The binder covers a mostly helical surface of a DUF4398 domain-containing protein from Bacteroidota. This surface mixes hydrophobic side chains with charged and polar ones, and it extends to loops near both ends of the chain. Against it lies an 89-residue minibinder, which presents several strands and a helix. All the structures and binding effects that follow come from computation, not from measurement.

Target sequence: MRPTILTLLFFSVTFVVKAQSSNCNMSVTYSEMAFETYKKAYKTSDQDEMTVLLKKAVEESEQASAYALICNCQIAKNYALNAVTFGKKATKESDISEAKKLSKQAMNMSLDVMTATPNCKQ

Starting binder sequence: NEFELDPDKDGLQLVIRAVRESPDEVSLVIRTRIDGDPVRVKRATVSLANFVEWITTLPERLSGYAQEVKRGRADDGRELLVVAWREPQ

The two are predicted to dock like this:
Amino acid sequence: MRPTILTLLFFSVTFVVKAQSSNCNMSVTYSEMAFETYKKAYKTSDQDEMTVLLKKAVEESEQASAYALICNCQIAKNYALNAVTFGKKATKESDISEAKKLSKQAMNMSLDVMTATPNCKQ
Amino acid sequence: NEFELDPDKDGLQLVIRAVRESPDEVSLVIRTRIDGDPVRVKRATVSLANFVEWITTLPERLSGYAQEVKRGRADDGRELLVVAWREPQ
């Protein structure tokens, strides 16, 4: 709350922007969820737990891609699909060290969704 | 320093430098670091409305992060905002 107020005051703008649960905002939300889930998969030493987390994170990345598509944000959609690709590869990887590298790449793509959406025109 | 990504911290660090280009435009430099990975830099020029929508969404997901906000002027006098989020250790 406090940072939001400071941001608005800084640019000397009165935002009468209606509350934004835009589909691009939902893409950001699901990508943040995926980012955290991929991070948990990256940090665990239990391969069964990693597989469960990776499958959840892939579903979250798929949701992020769907919302990015609905809001016409091709860049965010592409990053989210890349996260899906890395997450699926990590799920199939038998070498836990390689699965962790792929999970980290999926984390990076999820972060890219979150930082790409300012460019999305909706 | 809240403008710099701390090389000694783990977790996500996100620093956004926003310069007001015109009444309706904001230029962004977005720097991110995850753990010991190389810093990633993304640049964009966006509408002011899109910037505010985007930046106001981030606090909901990053509510546990340490946050710093600074206002100022770029070297050429344009309005400047820097916002930083750092994952708690």
């Amino acid at each position: 709350m406090r940072p939001t107020i400071l941001t608005l005051l800084f640019f000397s703008v009165t935002f009468v922007v209606k509350a934004q649960s835009s589909n691009c905002n939902m893409s950001v939300t699901y990508s943040e969820m995926a980012f955290e889930t991929y991070k948990k998969a990256y940090k665990t030493s239990d391969q069964d737990e990693m597989t469960v987390l990776l499958k959840k994170a892939v579903e979250e990345s798929e949701q992020a891609s769907a919302y990015a598509l609905i809001c016409n944000c091709q860049i965010a959609k592409n990053y989210a699909l890349n996260a899906v690709t890395f997450g699926k590869k990590a799920t199939k990887e038998s070498d836990i060290s390689e699965a962790k590298k792929l999970s980290k790449q999926a984390m990076n793509m999820s972060l890219d969704v979150m930082t790409a959406t300012p460019n999305c025109k909706q | 320093n809240e403008f710099e990504l701390d090389p000694d911290k783990d977790g996500l660090q996100l620093v956004i430098r926003a310069v007001r280009e015109s009444p309706d435009e904001v230029s962004l430099v977005i720097r991110t670091r995850i753990d010991g990975d190389p810093v990633r830099v993304k640049r964009a020029t966006v509408s002011l409305a899109n910037f505010v929508e985007w930046i106001t969404t981030l606090p909901e997901r990053l509510s546990g992060y340490a946050q710093e906000v600074k206002r100022g002027r770029a070297d050429d006098g344009r309005e400047l905002l820097v916002v930083a989020w750092r994952e708690p250790q």

Every replacement is in the binder. Each trial is made on the best design so far and compared with it.

Trial 1 is K42Q/W54Q, and its predicted effect is very unfavorable for binding. Binder Lys42, on the third strand, forms a salt bridge with target Asp112 and rests against Thr115. Binder Trp54, on the helix, hydrogen-bonds to the backbone of target Met114 and lies against Pro118. With the glutamines, no reliable bound arrangement emerges. A charge and a large ring disappear together, so we cannot apportion the blame.

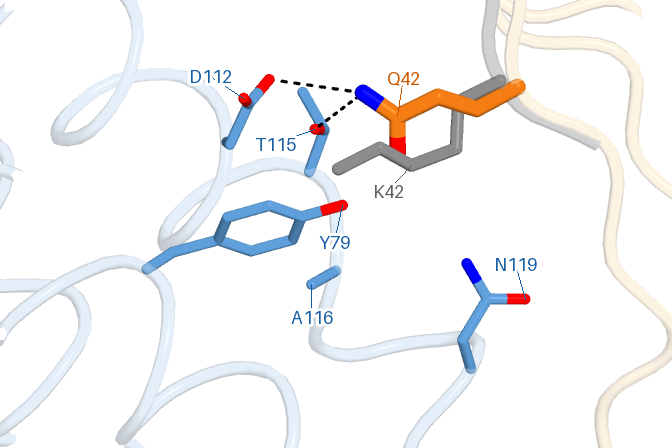
K42Q near target Asp112 and Thr115, with the old side chain gray, the new one orange and target residues blue. Each close-up shows one of several predicted models, with close polar atoms joined by dashes; the description keeps to bonds found in a majority of the models.

In trial 2, for the D37Q variant, we'd expect binding to be much weaker. Binder Asp37 sits in a loop and pairs with target Lys104. Glutamine is longer and uncharged, and the model can no longer place the binder with confidence, which suggests that this salt bridge helps anchor it.

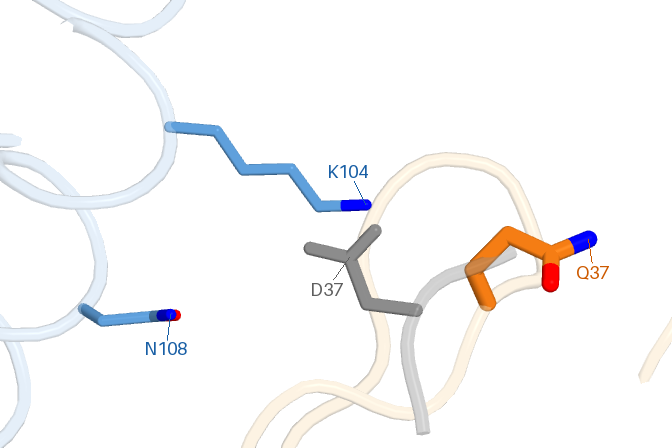
D37Q beside target Lys104 and Asn108.

Once G72T is made in trial 3, the predicted interaction with the target is preserved. Neither glycine nor threonine at this fourth-strand position keeps any lasting contact with the target. The starting design remains our reference.

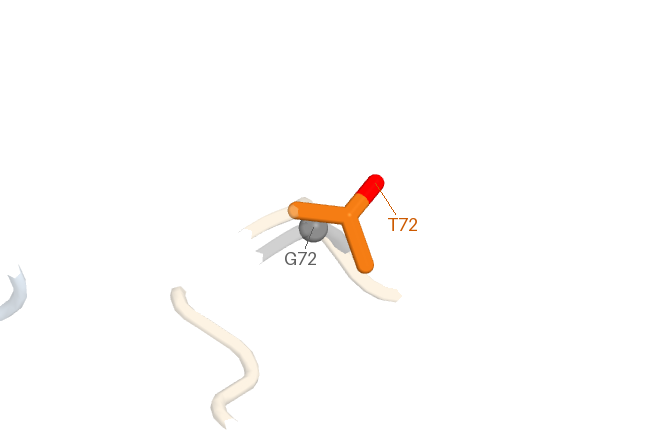
G72T, with no target residue close enough to be drawn.

Trial 4, R20K, is predicted to be neutral for binding. On the binder's first strand, lysine does what arginine does: it leans on target Phe11 and hydrogen-bonds to that residue's backbone. Either long, basic side chain seems adequate, and arginine stays.

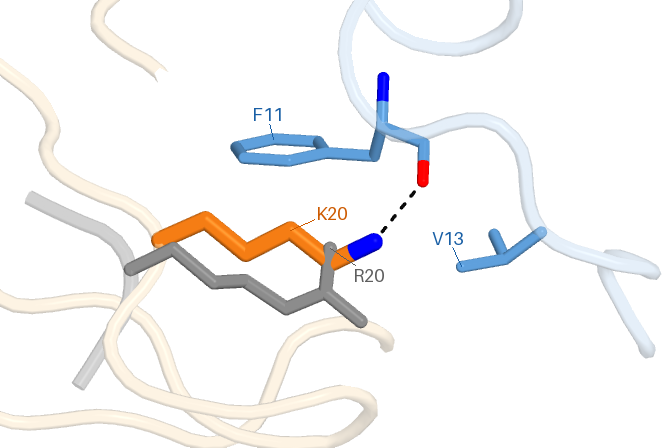
R20K beside target Phe11 and Val13.

For F51N/L80M, trial 5, we'd expect weaker binding. Binder Phe51, in the helix, packs against target Phe11, while binder Leu80, on the fifth strand, only grazes target Phe10. The variant has no dependable docked position. Trading an aromatic ring for a small polar amide is a plausible cause, although the replacements are not tested separately.

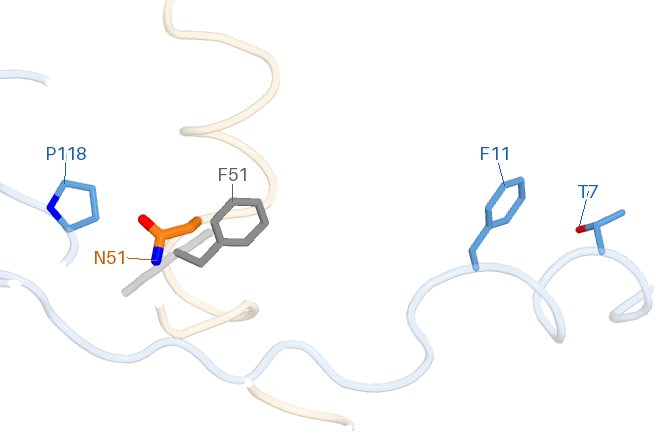
F51N among target Thr7, Phe11 and Pro118.

Once I34L/T45R is made in trial 6, the modelled interaction is greatly strengthened. On the binder's second strand, Ile34 touches target Phe35, Lys104 and Leu111; leucine exchanges the Leu111 contact for Met107. Binder position 45, on the third strand, only brushes target Asn119 with either side chain. Nearby, binder Lys42 reaches target Ala116, Ala44 meets Pro118, and the backbone of Arg43 bonds to Asn119, though binder Arg40 loses its bond to target Asn108. Leucine's different branching may fit the hydrophobic patch better, but the credit belongs to the pair. Both are carried forward.

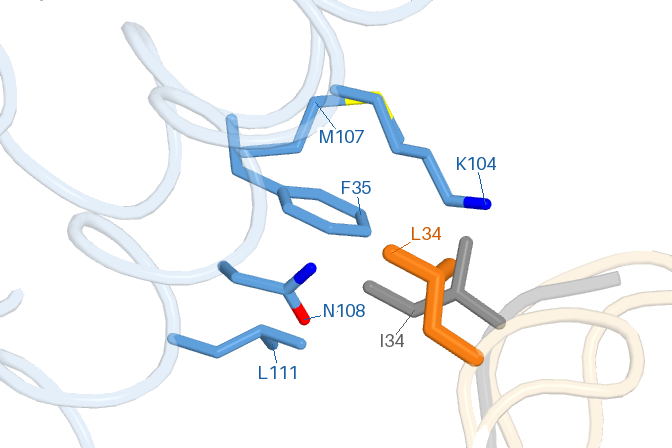
I34L among target Phe35, Lys104, Met107, Asn108 and Leu111.

Trial 7, E87D, has a neutral predicted effect. This binder loop residue keeps its salt bridge to target Lys39 despite being shortened, so charge seems to matter more than reach. Glutamate is retained.

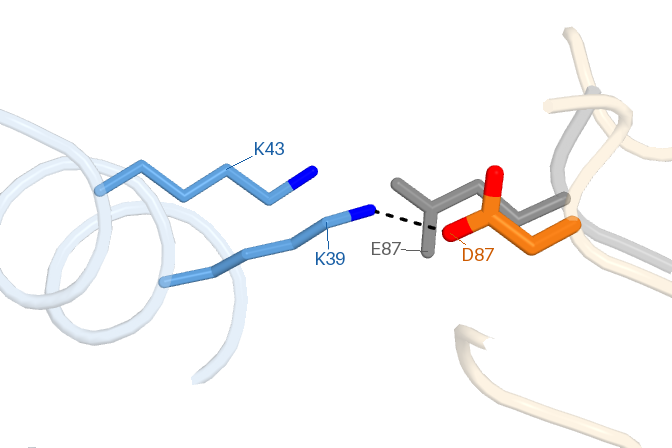
E87D near target Lys39 and Lys43.

For I30L, in trial 8, we'd expect far weaker binding. Both isomers touch target Thr115 from the second strand, but with leucine, binder Lys42 loses its hydrogen bond to Thr115 and its contact with Ala116. Isoleucine branches close to the backbone, which suits strands and may keep this neighborhood in shape. Notice that even a swap between isomers can be costly.

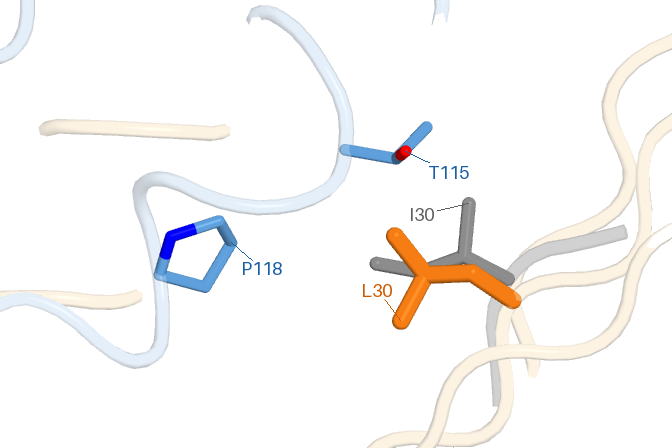
I30L beside target Thr115 and Pro118.

With N50F in trial 9, the computed interaction is essentially preserved. Binder Asn50, in the helix, has no persistent partner in the best design so far, whereas phenylalanine lies against target Thr117 and Pro118. Meanwhile, binder Lys42 stops packing against target Asp112. Added contact need not bring a net gain, and the replacement is dropped.

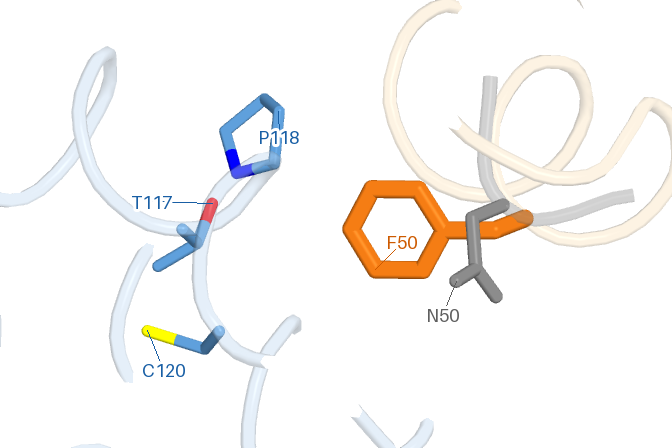
N50F near target Thr117, Pro118 and Cys120.

Trial 10, A44M, is predicted to be favorable for binding. Alanine on the third strand reaches only target Pro118, while methionine spans Pro118 and Asn119. Binder Val46 also gains contact with target Asn119, although the backbone bond from binder Arg43 is lost. The longer, flexible side chain probably fills space against this target loop. Met44 joins the best design so far.

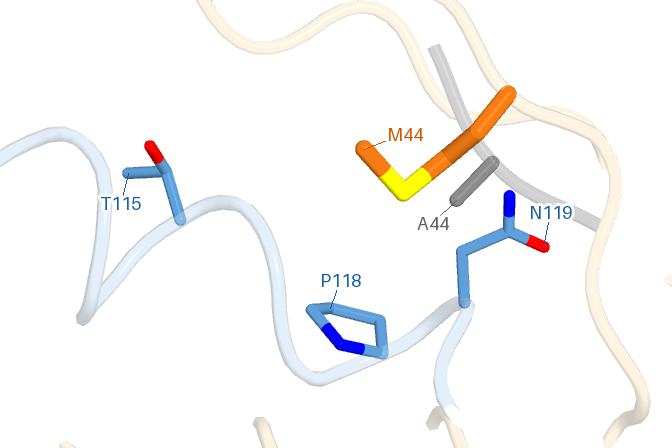
A44M beside target Thr115, Pro118 and Asn119.

In trial 11, for A18P/E53D, we'd expect binding to be much weaker. Binder Ala18, on the first strand, skims target Phe11, and proline loses even that. In the binder's helix, Asp53 keeps the hydrogen bond that Glu53 makes to target Asn25, but not the packing. The binder shifts, and its Leu12 leaves target Phe35 and Leu111. Proline lacks a backbone NH and may distort the strand, but the shorter acid could also contribute.

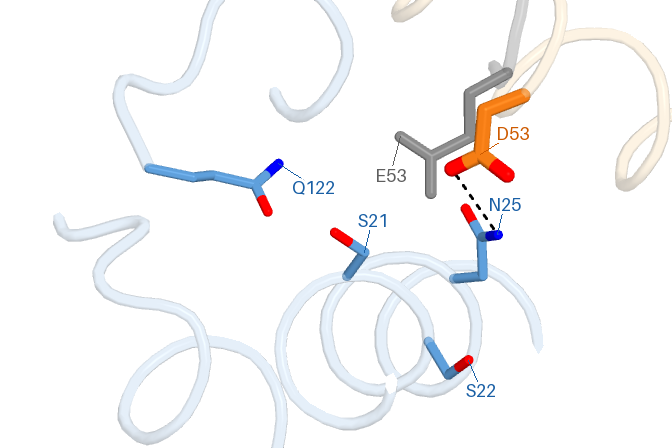
E53D near target Ser21, Ser22 and Asn25.

Once T57L is made in trial 12, the predicted interaction is strengthened. Binder Thr57 scarcely reaches target Asn25 from the helix, whereas leucine settles against both Asn25 and Val28. The binder shifts, and its Arg20 and Leu48 stop packing against target Phe11. Leucine's greater hydrophobic reach and its preference for helices may outweigh those losses. We keep it.

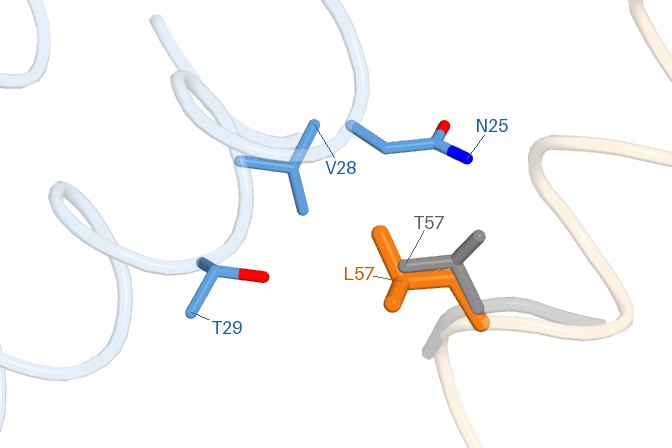
T57L facing target Asn25, Val28 and Thr29.

Trial 13, P59T, has a favorable predicted effect. Binder Pro59, also in the helix, makes no regular target contact, but threonine touches target Pro3. Elsewhere, binder Arg20 regains its packing on target Phe11, Thr32 meets Leu111, and Arg40 meets Asn108. Removing a proline may let the helix settle, so the benefit need not come from the new contact alone. Thr59 is carried forward.

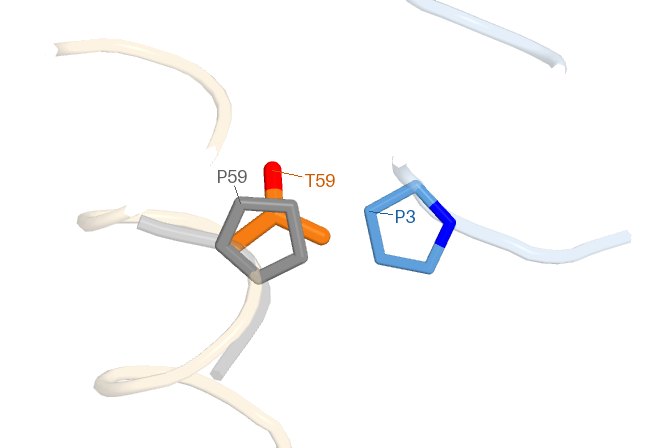
P59T beside target Pro3.

For L80R, trial 14, we'd expect binding on par with the best design so far. Arginine, like leucine, is only at the fringe of target Phe10, which may explain why so different a side chain is tolerated. Binder Thr59 loses touch with target Pro3 at no evident cost. Leucine stays.

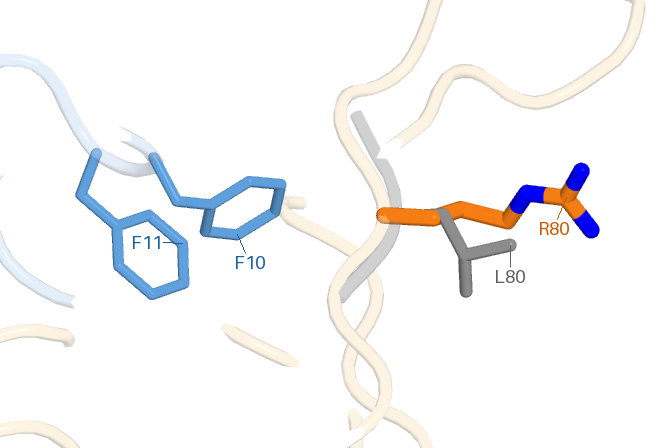
L80R near target Phe10 and Phe11.

Once L14Q/L34M is made in trial 15, the modelled interaction is undermined. Binder position 14, on the first strand, hardly meets target Thr115 before or after, and Met34 keeps the partners that Leu34 now has: target Phe35, Lys104, Met107 and Leu111. The losses lie elsewhere, as binder Leu28 leaves target Pro118, Thr32 leaves Leu111, and Asp37 loses a hydrogen bond to Asn108. Either replacement might disturb how the sheet sits, and the direct contacts do not tell us which.

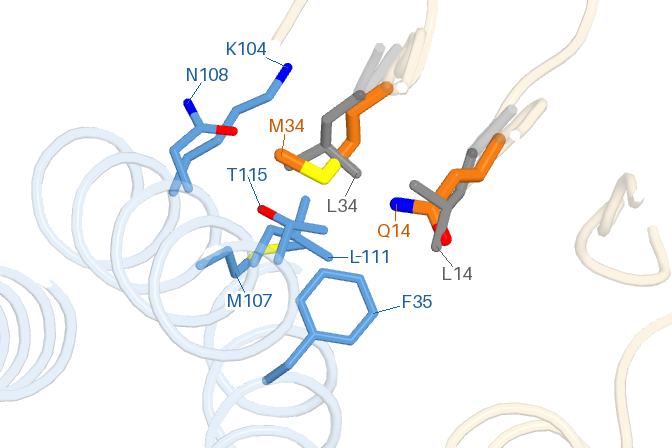
L34M and L14Q with target Phe35, Lys104, Met107, Leu111 and Thr115.

Trial 16, R71F, is predicted to be neutral for binding. Binder Arg71, on the fourth strand, hydrogen-bonds to target Ser12, and phenylalanine finds no stable contact in its place. That bond appears dispensable, but nothing is gained, so arginine remains.

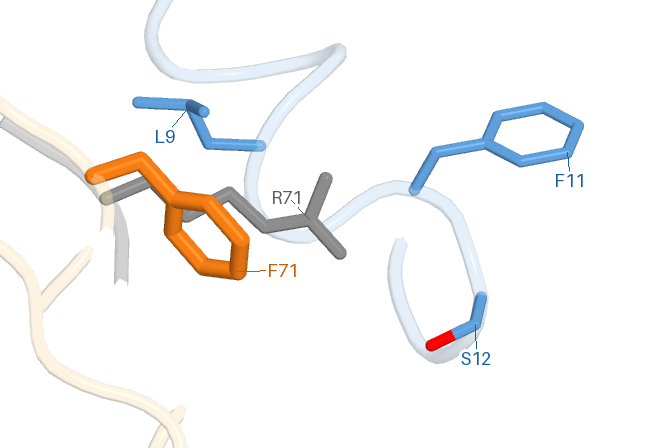
R71F near target Leu9, Phe11 and Ser12.

For E53Q, in trial 17, we'd expect binding to match the best design so far. Glutamine still packs against target Asn25, adds Ala19, and moves its hydrogen bond from Asn25 to the backbone of Gln20. Binder position 53 therefore does not seem to need a negative charge. The replacement is not adopted.

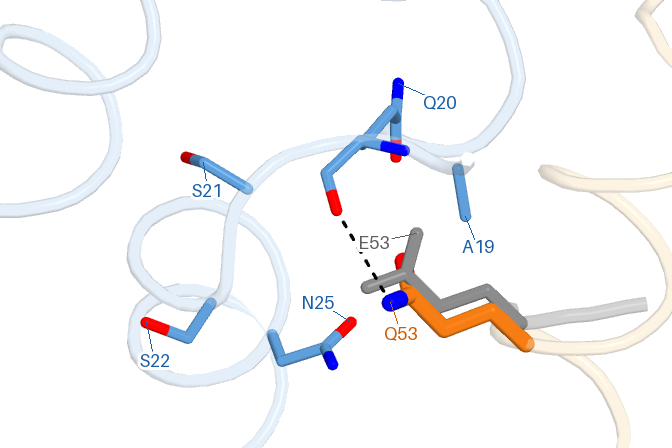
E53Q near target Ala19, Gln20 and Asn25.

The best design overall is the one from trial 13, carrying I34L/A44M/T45R/T57L/P59T. It is predicted to bind far better than the starting design, and its interface is modelled with confidence.

Final binder sequence: NEFELDPDKDGLQLVIRAVRESPDEVSLVIRTRLDGDPVRVKRMRVSLANFVEWITLLTERLSGYAQEVKRGRADDGRELLVVAWREPQ

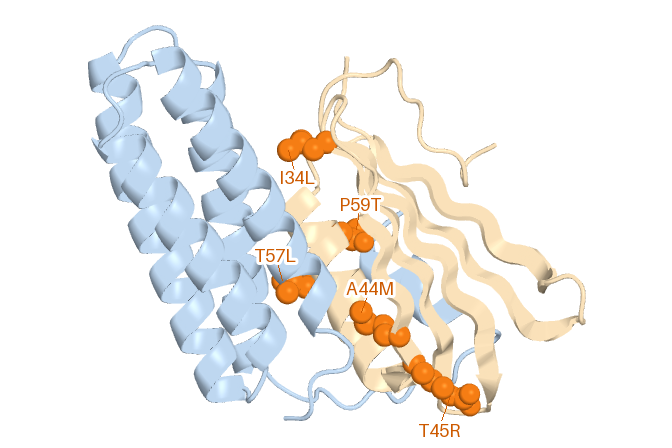
The final complex, with the target pale blue, the binder pale orange and side chains that differ from the start as orange spheres.

What, then, does this target want? The predictions favor hydrophobic cover along its helices: binder Leu34 against target Phe35, Met107 and Leu111, binder Ile30 against target Thr115, and binder Leu57 against target Asn25 and Val28. At the target's Pro118 and Asn119, they favor a long nonpolar side chain such as binder Met44, with Trp54 also resting on Pro118. Threonine is preferred to proline at binder position 59.

Around these patches, the favored design matches the target's charges. Binder Asp37 pairs with target Lys104, binder Arg40 and Lys42 with target Asp112, and either acid at binder position 87 with target Lys39. Binder positions 20, 50, 53, 71, 72 and 80 each accept a replacement with little predicted change.

The predictions argue against glutamine at binder position 37 and leucine at 30. They also disfavor K42Q/W54Q, F51N/L80M, A18P/E53D and L14Q/L34M. Those are judged only as pairs, but they suggest caution about making the binder's large hydrophobic residues polar or putting proline into a strand.